A glutamate on one helix of the target, a DUF4286 family protein from Bacteroidales, sets a negative charge among hydrophobic side chains. The binder is a nanobody whose antigen-binding loops, CDR1 to CDR3, cover this helix and the neighboring strands. All structures and binding effects here are computed estimates, untested by experiment.

Target sequence: MLAYNITFTMDYNVVNFWEQWIVQKFFPMMLETSLHSPKIFKVYTNATEQRIFTVQFLVESFSDYDSFQKDNEAAIIKQLAKTFGNDVVCFTSFIQEISLE

Starting nanobody: EVQLVESGGGLVQPGGSLRLSCAASGFSIRLYDMSWVRQAPGKGLEWVSYIDDIDSTTNYADSVKGRFTISRDNSKNTLYLQMNSLRAEDTASYYCARDFNKDLKFDVWGQGTLVTVSS

The two are predicted to dock like this:
Amino acid sequence: MLAYNITFTMDYNVVNFWEQWIVQKFFPMMLETSLHSPKIFKVYTNATEQRIFTVQFLVESFSDYDSFQKDNEAAIIKQLAKTFGNDVVCFTSFIQEISLE
Amino acid sequence: EVQLVESGGGLVQPGGSLRLSCAASGFSIRLYDMSWVRQAPGKGLEWVSYIDDIDSTTNYADSVKGRFTISRDNSKNTLYLQMNSLRAEDTASYYCARDFNKDLKFDVWGQGTLVTVSS
């Protein structure tokens, strides 16, 4: 399994605006890419005022990830910054499932 | 469109029970503090209970503690209020509400469901 994760950090009072943007703008943009099958995770941390969510997409190949980075990722990150400024901060990771015995 | 719709109100005898439901659409109730608020006829609003967005910790007004239970079913996007040992003073319109800033100030309200406790 290959996956692309984007982790969003925000204050509680931004969550409703972020949720609307995720559904109305972000997911429609991502549906036009090779990435698919999104899952949303609430990230639990020790005693924090902030809210952290990870959205994970399945990626079928390293080639698909490379194309996504070249063609799509910068535009998505720019729209996030335009919409939220510093109210929502993100980081991304690209991960591969491994098996351990 | 963001919406909350309450149901399950009605006429009940003192000591009876009712379960109120609040169906949410346009947002996920798991992400927010959600509250029940009531208004007795001719009175102001009274906060009843909330369930928090962190780990579903609950809180209750002293007037309902031990008798009412707030819960939610995230798969149905629905908030509940189980009301037991009902008293005449519980007669009110009951509203579910979304807490904007964890300060019991609400940005989304339902239209309410009437509970009448009468012998």

Numbering runs sequentially along each chain and follows no antibody scheme. Each variant is compared with the parent, the best design so far, and its substitutions are kept only if it improves on that parent.

## Variant 1: Tyr32→Leu

The first substitution is Tyr32→Leu in CDR1, and predicted binding worsens. The tyrosine lies against the target's Tyr12, Val15, Asn16 and Glu19, and hydrogen-bonds to that glutamate. Leucine has neither ring nor hydroxyl, a likely reason why the variant cannot be placed reliably on the target.

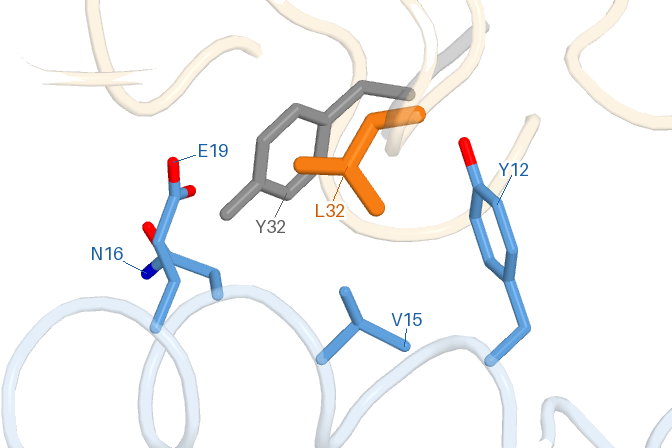
Tyr32→Leu beside the target's Tyr12, Val15, Asn16 and Glu19, with the old side chain gray, the new one orange and target residues blue. Each close-up shows one of several predicted models, with close polar atoms joined by dashes; only those that persist from model to model count as bonds in the text.

## Variant 2: Asp53→Ser

If Asp53→Ser is made in CDR2, the nanobody is expected to bind less well. The aspartate rests against the target's Tyr12 and Arg51 and forms salt bridges with Lys42 and Arg51. Neutral serine cannot pair with those charges, which may explain its uncertain pose.

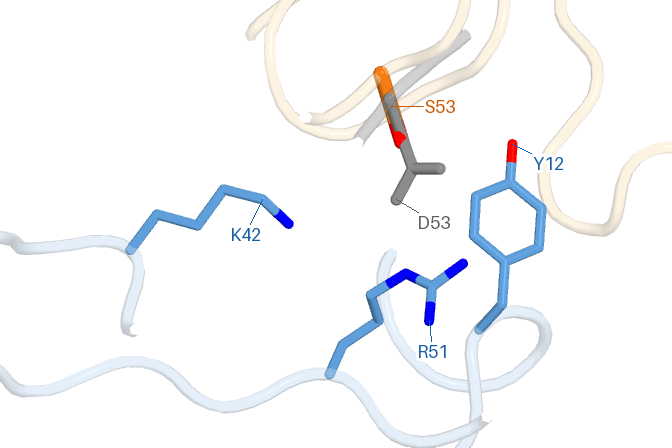
Asp53→Ser, laid onto the parent's pose, with the target's Tyr12, Lys42 and Arg51.

## Variant 3: Arg30→Asn

Arg30→Asn in CDR1 leaves predicted binding about where it was. The arginine hydrogen-bonds to the target's Tyr44 but crowds its likewise positive Lys42. Asparagine removes that repulsion and makes a backbone hydrogen bond with Lys42. However, the Tyr44 bond goes, as does the binder's Asp53 salt bridge to Lys42, so gains and losses may cancel. Arg30 stays.

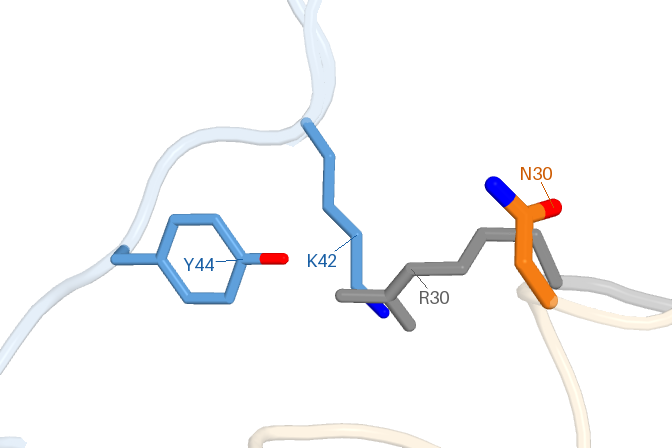
Arg30→Asn near the target's Lys42 and Tyr44.

## Variant 4: Ser28→Thr and Ile54→Trp

With Ser28→Thr in CDR1 and Ile54→Trp in CDR2, the modeled complex seems more tightly bound. Threonine keeps serine's hydrogen bonds to the target's Glu19. Where isoleucine only grazes the target, tryptophan spreads over Tyr44, Thr48 and Arg51 and makes a backbone hydrogen bond with Tyr44. The binder's Arg98 and Asn101 also gain bonds to the target's Asn16 and Asn13. The substitutions are not separated here, and both enter the new parent.

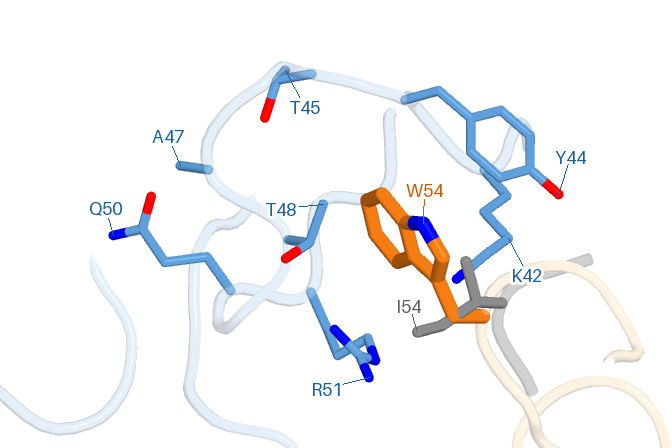
Ile54→Trp among target residues including Lys42, Tyr44, Thr48 and Arg51.

## Variant 5: Arg30→Asn and Trp54→Val

For Arg30→Asn together with Trp54→Val, the prediction is weaker binding. Asn30 again trades the bond to the target's Tyr44 for a backbone bond with Lys42. Valine touches only Tyr44, giving up Thr48, Arg51 and the backbone bond at that position. Since Arg30→Asn alone changes little in the starting design, the missing ring is the likelier cause.

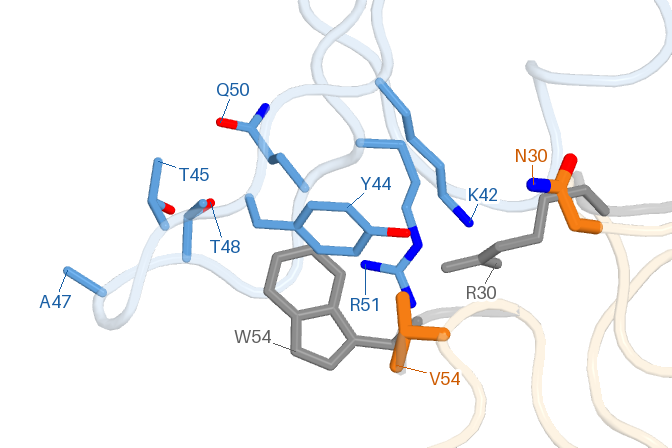
Trp54→Val and Arg30→Asn around the target's Lys42, Tyr44, Thr48 and Arg51.

## Variant 6: Leu31→Arg

If Leu31→Arg is made in CDR1, predicted binding becomes much weaker, with no dependable pose. Leucine nestles against the target's Val15, Glu19 and Phe53. A nearby glutamate might seem to invite arginine, but the spot is largely hydrophobic, and burying a charge there is probably costly.

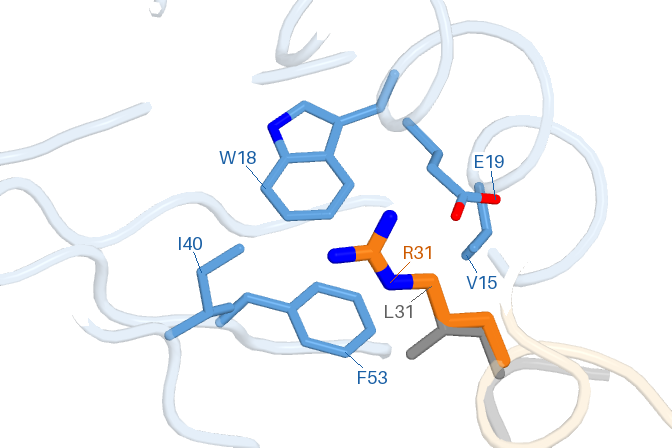
Leu31→Arg, laid onto the parent's pose, near the target's Val15, Glu19, Ile40 and Phe53.

## Variant 7: Tyr32→Arg and Phe100→Leu

Tyr32→Arg, combined with Phe100→Leu in CDR3, pushes predicted binding sharply downward. One ring leaves the target's Val15, Asn16 and Glu19, the other leaves its Phe17, and the pose becomes uncertain. Arginine could in principle pair with Glu19, but it may be a poor replacement for a rigid ring. Either substitution could contribute.

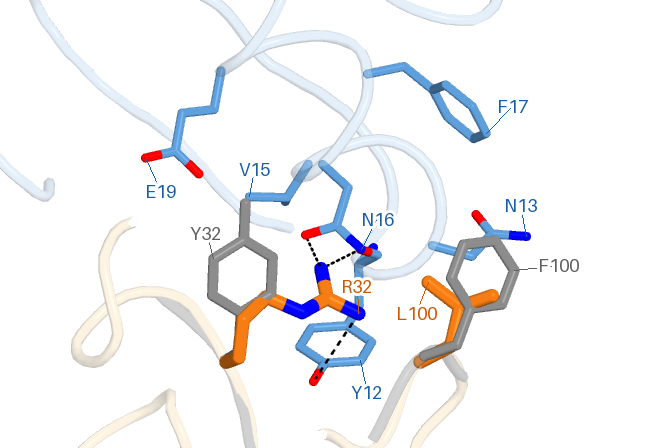
Tyr32→Arg and Phe100→Leu near the target's Val15, Asn16, Phe17 and Glu19.

## Variant 8: Phe27→Ser and Arg30→Asn

With Phe27→Ser and Arg30→Asn, both in CDR1, the modeled complex looks tighter. The binder's Phe27 hardly reaches the target's Glu19, whereas serine hydrogen-bonds to it. Asn30 replaces the repulsion at the target's Lys42 with backbone and side-chain hydrogen bonds. The binder's Trp54 also leaves Thr48 and gains Lys42 and Phe53 of the target. Serine is never tried alone, so the credit belongs to the pair, which is carried forward.

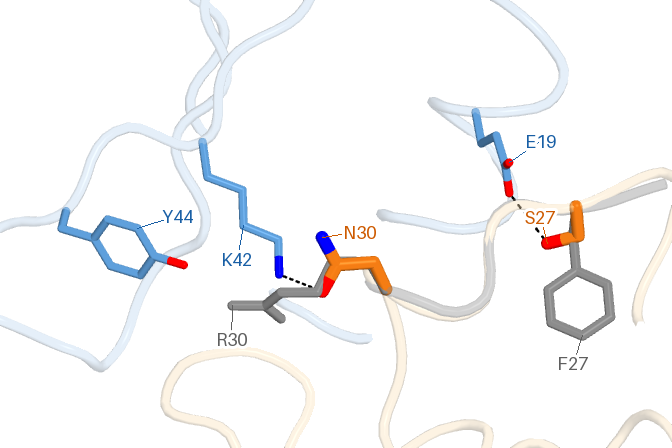
Arg30→Asn and Phe27→Ser with the target's Glu19, Lys42 and Tyr44.

## Variant 9: Leu31→Asp

Next comes Leu31→Asp, and predicted binding worsens greatly, leaving no reliable pose. Aspartate would put a negative charge beside the target's Glu19 and remove hydrophobic contact with Val15 and Phe53. Both signs of charge fare badly here, suggesting a need for a nonpolar side chain.

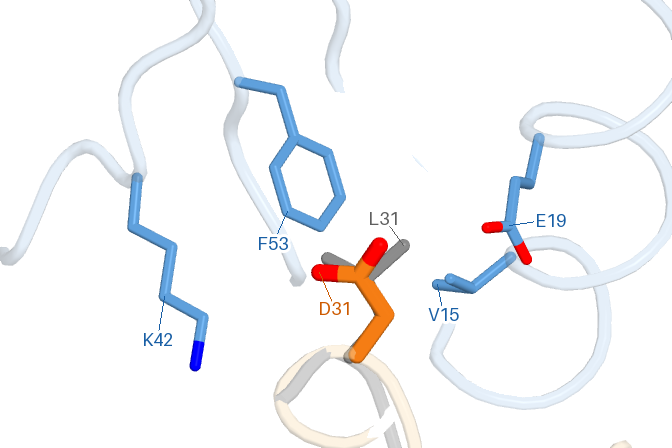
Leu31→Asp, laid onto the parent's pose, with the target's Val15, Glu19, Lys42 and Phe53.

## Variant 10: Tyr32→Ser

If Tyr32→Ser is made, the nanobody is expected to bind far less well, and its placement is uncertain. Serine retains a hydroxyl but is probably too short to carry it to the target's Glu19 or to cover Val15 and Asn16.

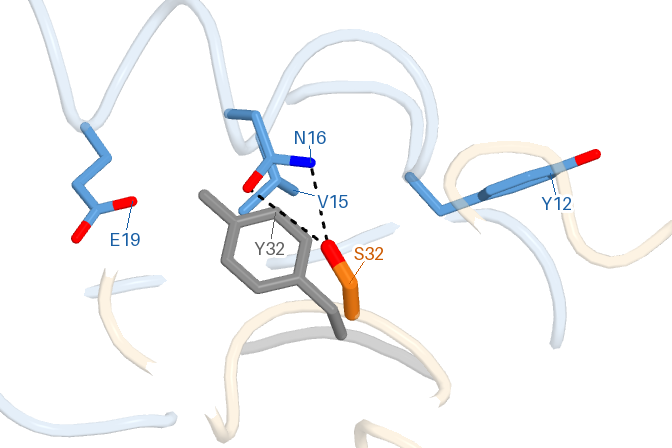
Tyr32→Ser beside the target's Tyr12, Val15, Asn16 and Glu19.

## Variant 11: Phe100→Trp

Phe100→Trp barely moves predicted binding. The larger ring exchanges contact with the target's Phe17 for Asn13 and Asn16, while the binder's Trp54 loses touch with the target's Lys42 and Phe53. Extra bulk seems tolerated without benefit, and the parent stands.

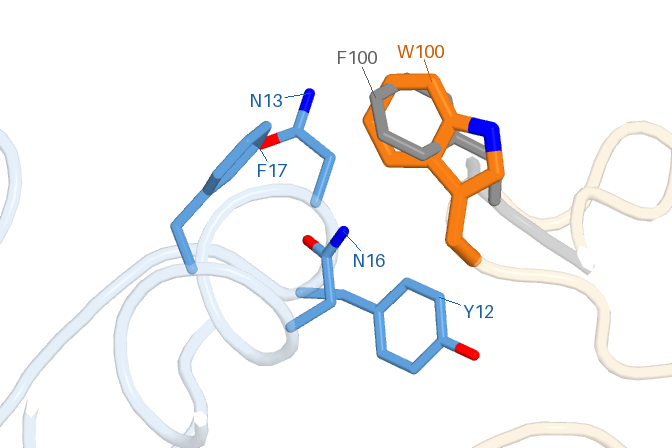
Phe100→Trp near the target's Tyr12, Asn13, Asn16 and Phe17.

## Variant 12: Trp54→Ile

With Trp54→Ile, the modeled complex seems far more loosely bound. Isoleucine keeps contact with the target's Tyr44 and Arg51, including the backbone bond, but loses Lys42 and Phe53. The binder's Asn30 also loses its side-chain bond to Lys42. This reversal isolates position 54 and suggests that the ring's breadth matters, beyond simple hydrophobicity.

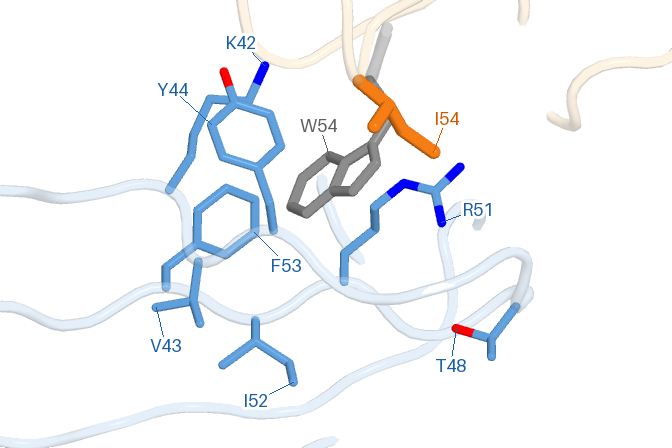
Trp54→Ile among the target's Lys42, Tyr44, Arg51 and Phe53.

## Variant 13: Tyr32→Asn and Trp54→Arg

For Tyr32→Asn with Trp54→Arg, predicted binding falls steeply and no pose is trustworthy. Asparagine offers little surface to the target's Val15 and Asn16, and arginine would bring positive charge toward its Lys42 and Arg51. Both changes could hurt, and their shares are unknown.

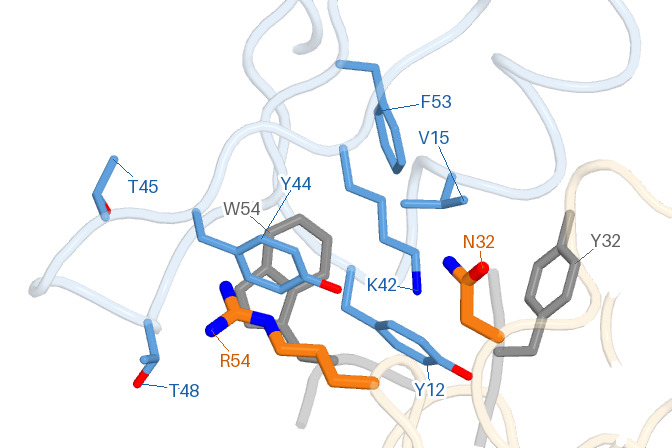
Trp54→Arg and Tyr32→Asn, laid onto the parent's pose, near the target's Tyr12, Val15, Lys42, Tyr44 and Phe53.

## Variant 14: Tyr32→Asn and Asp53→Gly

If Tyr32→Asn and Asp53→Gly are made together, much weaker binding is expected, with an unresolved pose. The ring that meets the target's helix is removed, along with the carboxylate that pairs with its Arg51. Presumably both sides of the interface suffer.

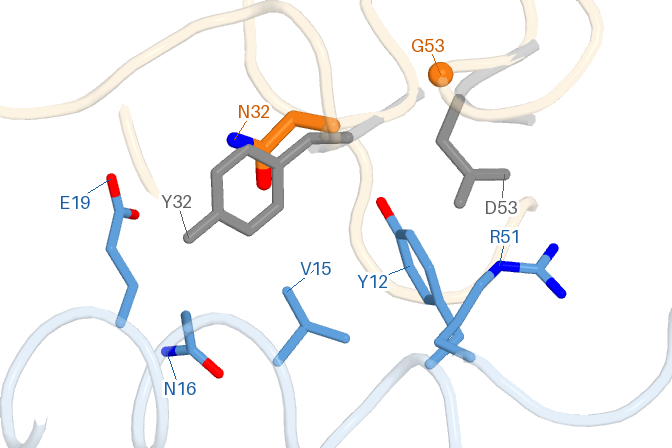
Tyr32→Asn and Asp53→Gly, laid onto the parent's pose, near the target's Tyr12, Val15, Asn16, Glu19 and Arg51.

## Variant 15: Ser27→Gly and Asp53→Glu

Ser27→Gly plus Asp53→Glu drives predicted binding far down, and the model cannot settle on a pose. Glycine lacks the hydroxyl that bonds to the target's Glu19. Glutamate keeps the charge, but its extra length may fit poorly between the target's Tyr12 and Arg51. Neither effect is isolated.

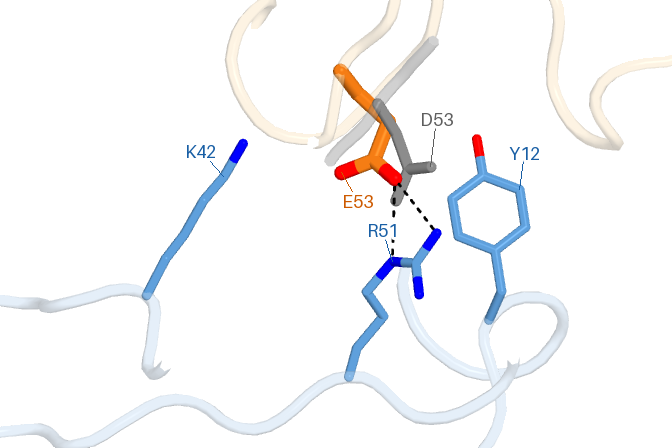
Asp53→Glu with the target's Tyr12, Lys42 and Arg51.

## Variant 16: Asn30→Ser and Tyr32→Leu

With Asn30→Ser and Tyr32→Leu, the modeled complex seems much looser and its geometry is uncertain. Serine may not reproduce asparagine's bonding to the target's Lys42, and leucine cannot bond to Glu19 as tyrosine does. Tyr32→Leu is already unfavorable alone, so little can be concluded about Ser30.

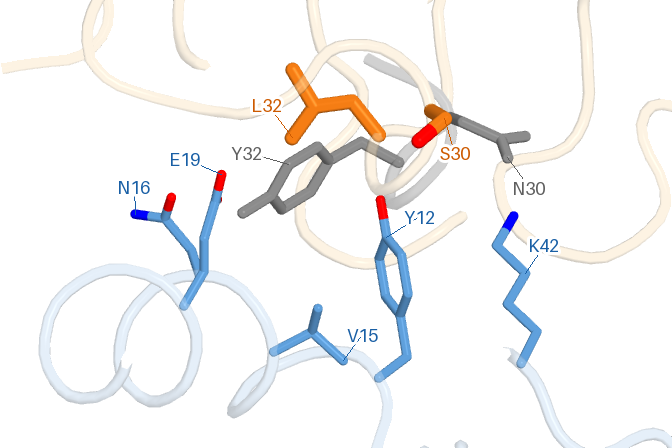
Tyr32→Leu and Asn30→Ser near the target's Val15, Asn16, Glu19 and Lys42.

## Variant 17: Phe100→Thr

The substitution here is Phe100→Thr, and predicted binding improves. Threonine gives up the target's Phe17 and rests against Asn16. A small polar residue may suit that neighbor, although tryptophan also touches it without a gain, so the contacts do not fully explain the result. Thr100 joins the parent.

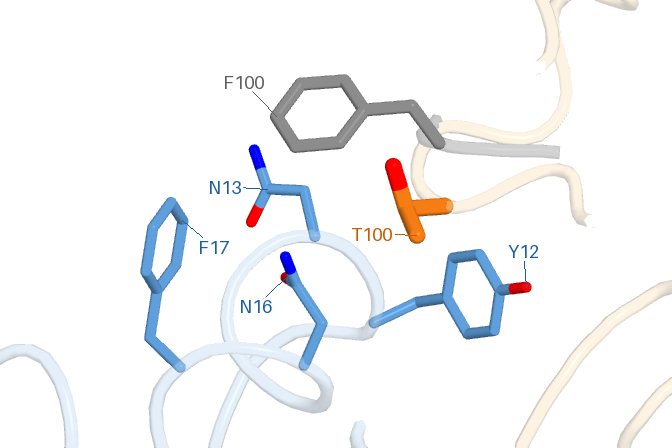
Phe100→Thr near the target's Tyr12, Asn13, Asn16 and Phe17.

## Variant 18: Trp54→Ile and Lys102→Glu

If Trp54→Ile is paired with Lys102→Glu in CDR3, predicted binding is far weaker. Glutamate stays against the target's Tyr12 and turns lysine's repulsion with Arg51 into a salt bridge. Isoleucine, however, touches only Arg51, losing the target's Lys42, Tyr44 and Phe53. The new salt bridge does not rescue the variant, and its own value remains unknown.

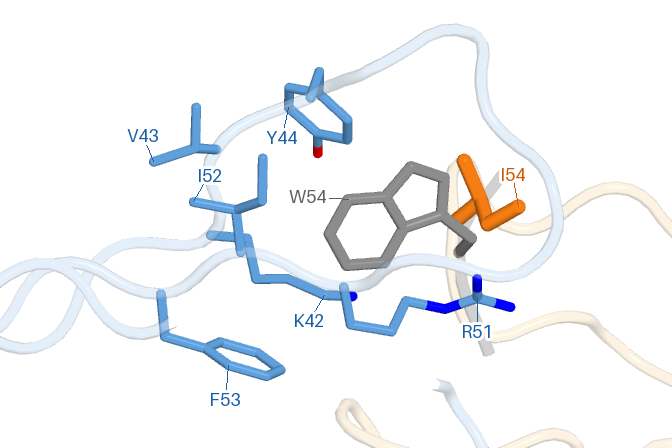
Trp54→Ile with the target's Lys42, Tyr44, Arg51 and Phe53.

## Variant 19: Thr28→Trp

Thr28→Trp in CDR1 pushes predicted binding upward. Tryptophan gives up the side-chain hydrogen bond to the target's Glu19, keeps the backbone one, and lies across Glu19, Ile22, Val23, Phe27 and Ile40. Covering this hydrophobic patch probably outweighs the lost bond, and the substitution is kept.

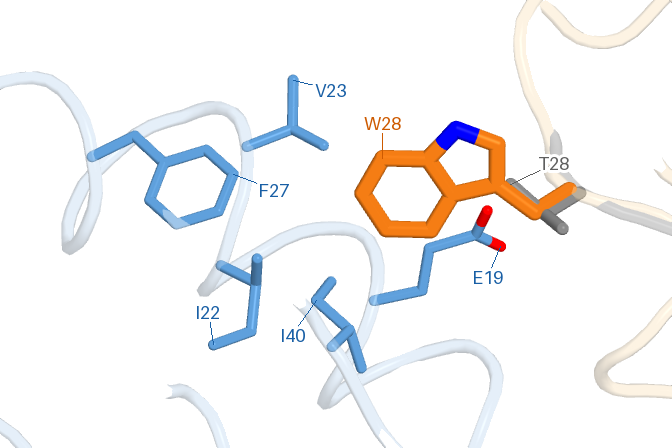
Thr28→Trp against the target's Glu19, Ile22, Val23, Phe27 and Ile40.

## What the target asks of a binder

The best design overall carries Phe27→Ser, Ser28→Trp, Arg30→Asn, Ile54→Trp and Phe100→Thr. It has a confidently modeled interface and is predicted to bind far better than the starting nanobody.

Final nanobody: EVQLVESGGGLVQPGGSLRLSCAASGSWINLYDMSWVRQAPGKGLEWVSYIDDWDSTTNYADSVKGRFTISRDNSKNTLYLQMNSLRAEDTASYYCARDTNKDLKFDVWGQGTLVTVSS

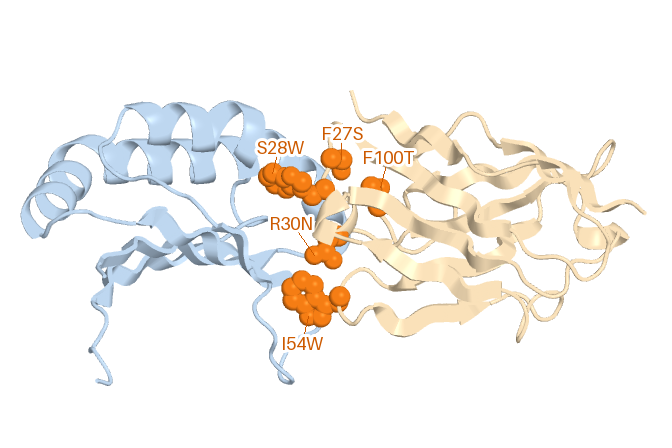
The whole final complex, with the target pale blue, the binder pale orange and side chains that differ from the start as orange spheres.

Along the target's helix, the predictions favor hydrogen bonds to Glu19 surrounded by hydrophobic contact. The binder's Tyr32 provides both, Leu31 covers the target's Val15 and Phe53, and Trp28 covers the patch around Ile22 and Val23. Binder position 100 does best with small, polar threonine.

Near the target's positive Lys42 and Arg51, the predictions favor a short acid at binder position 53 and a broad aromatic ring at 54. Neutral Asn30 helps when paired with Ser27, which supplies another bond to the target's Glu19.

They disfavor charge at binder position 31, shrinking Trp54, and every tested replacement of Tyr32 or Asp53, though several of those came with a second substitution.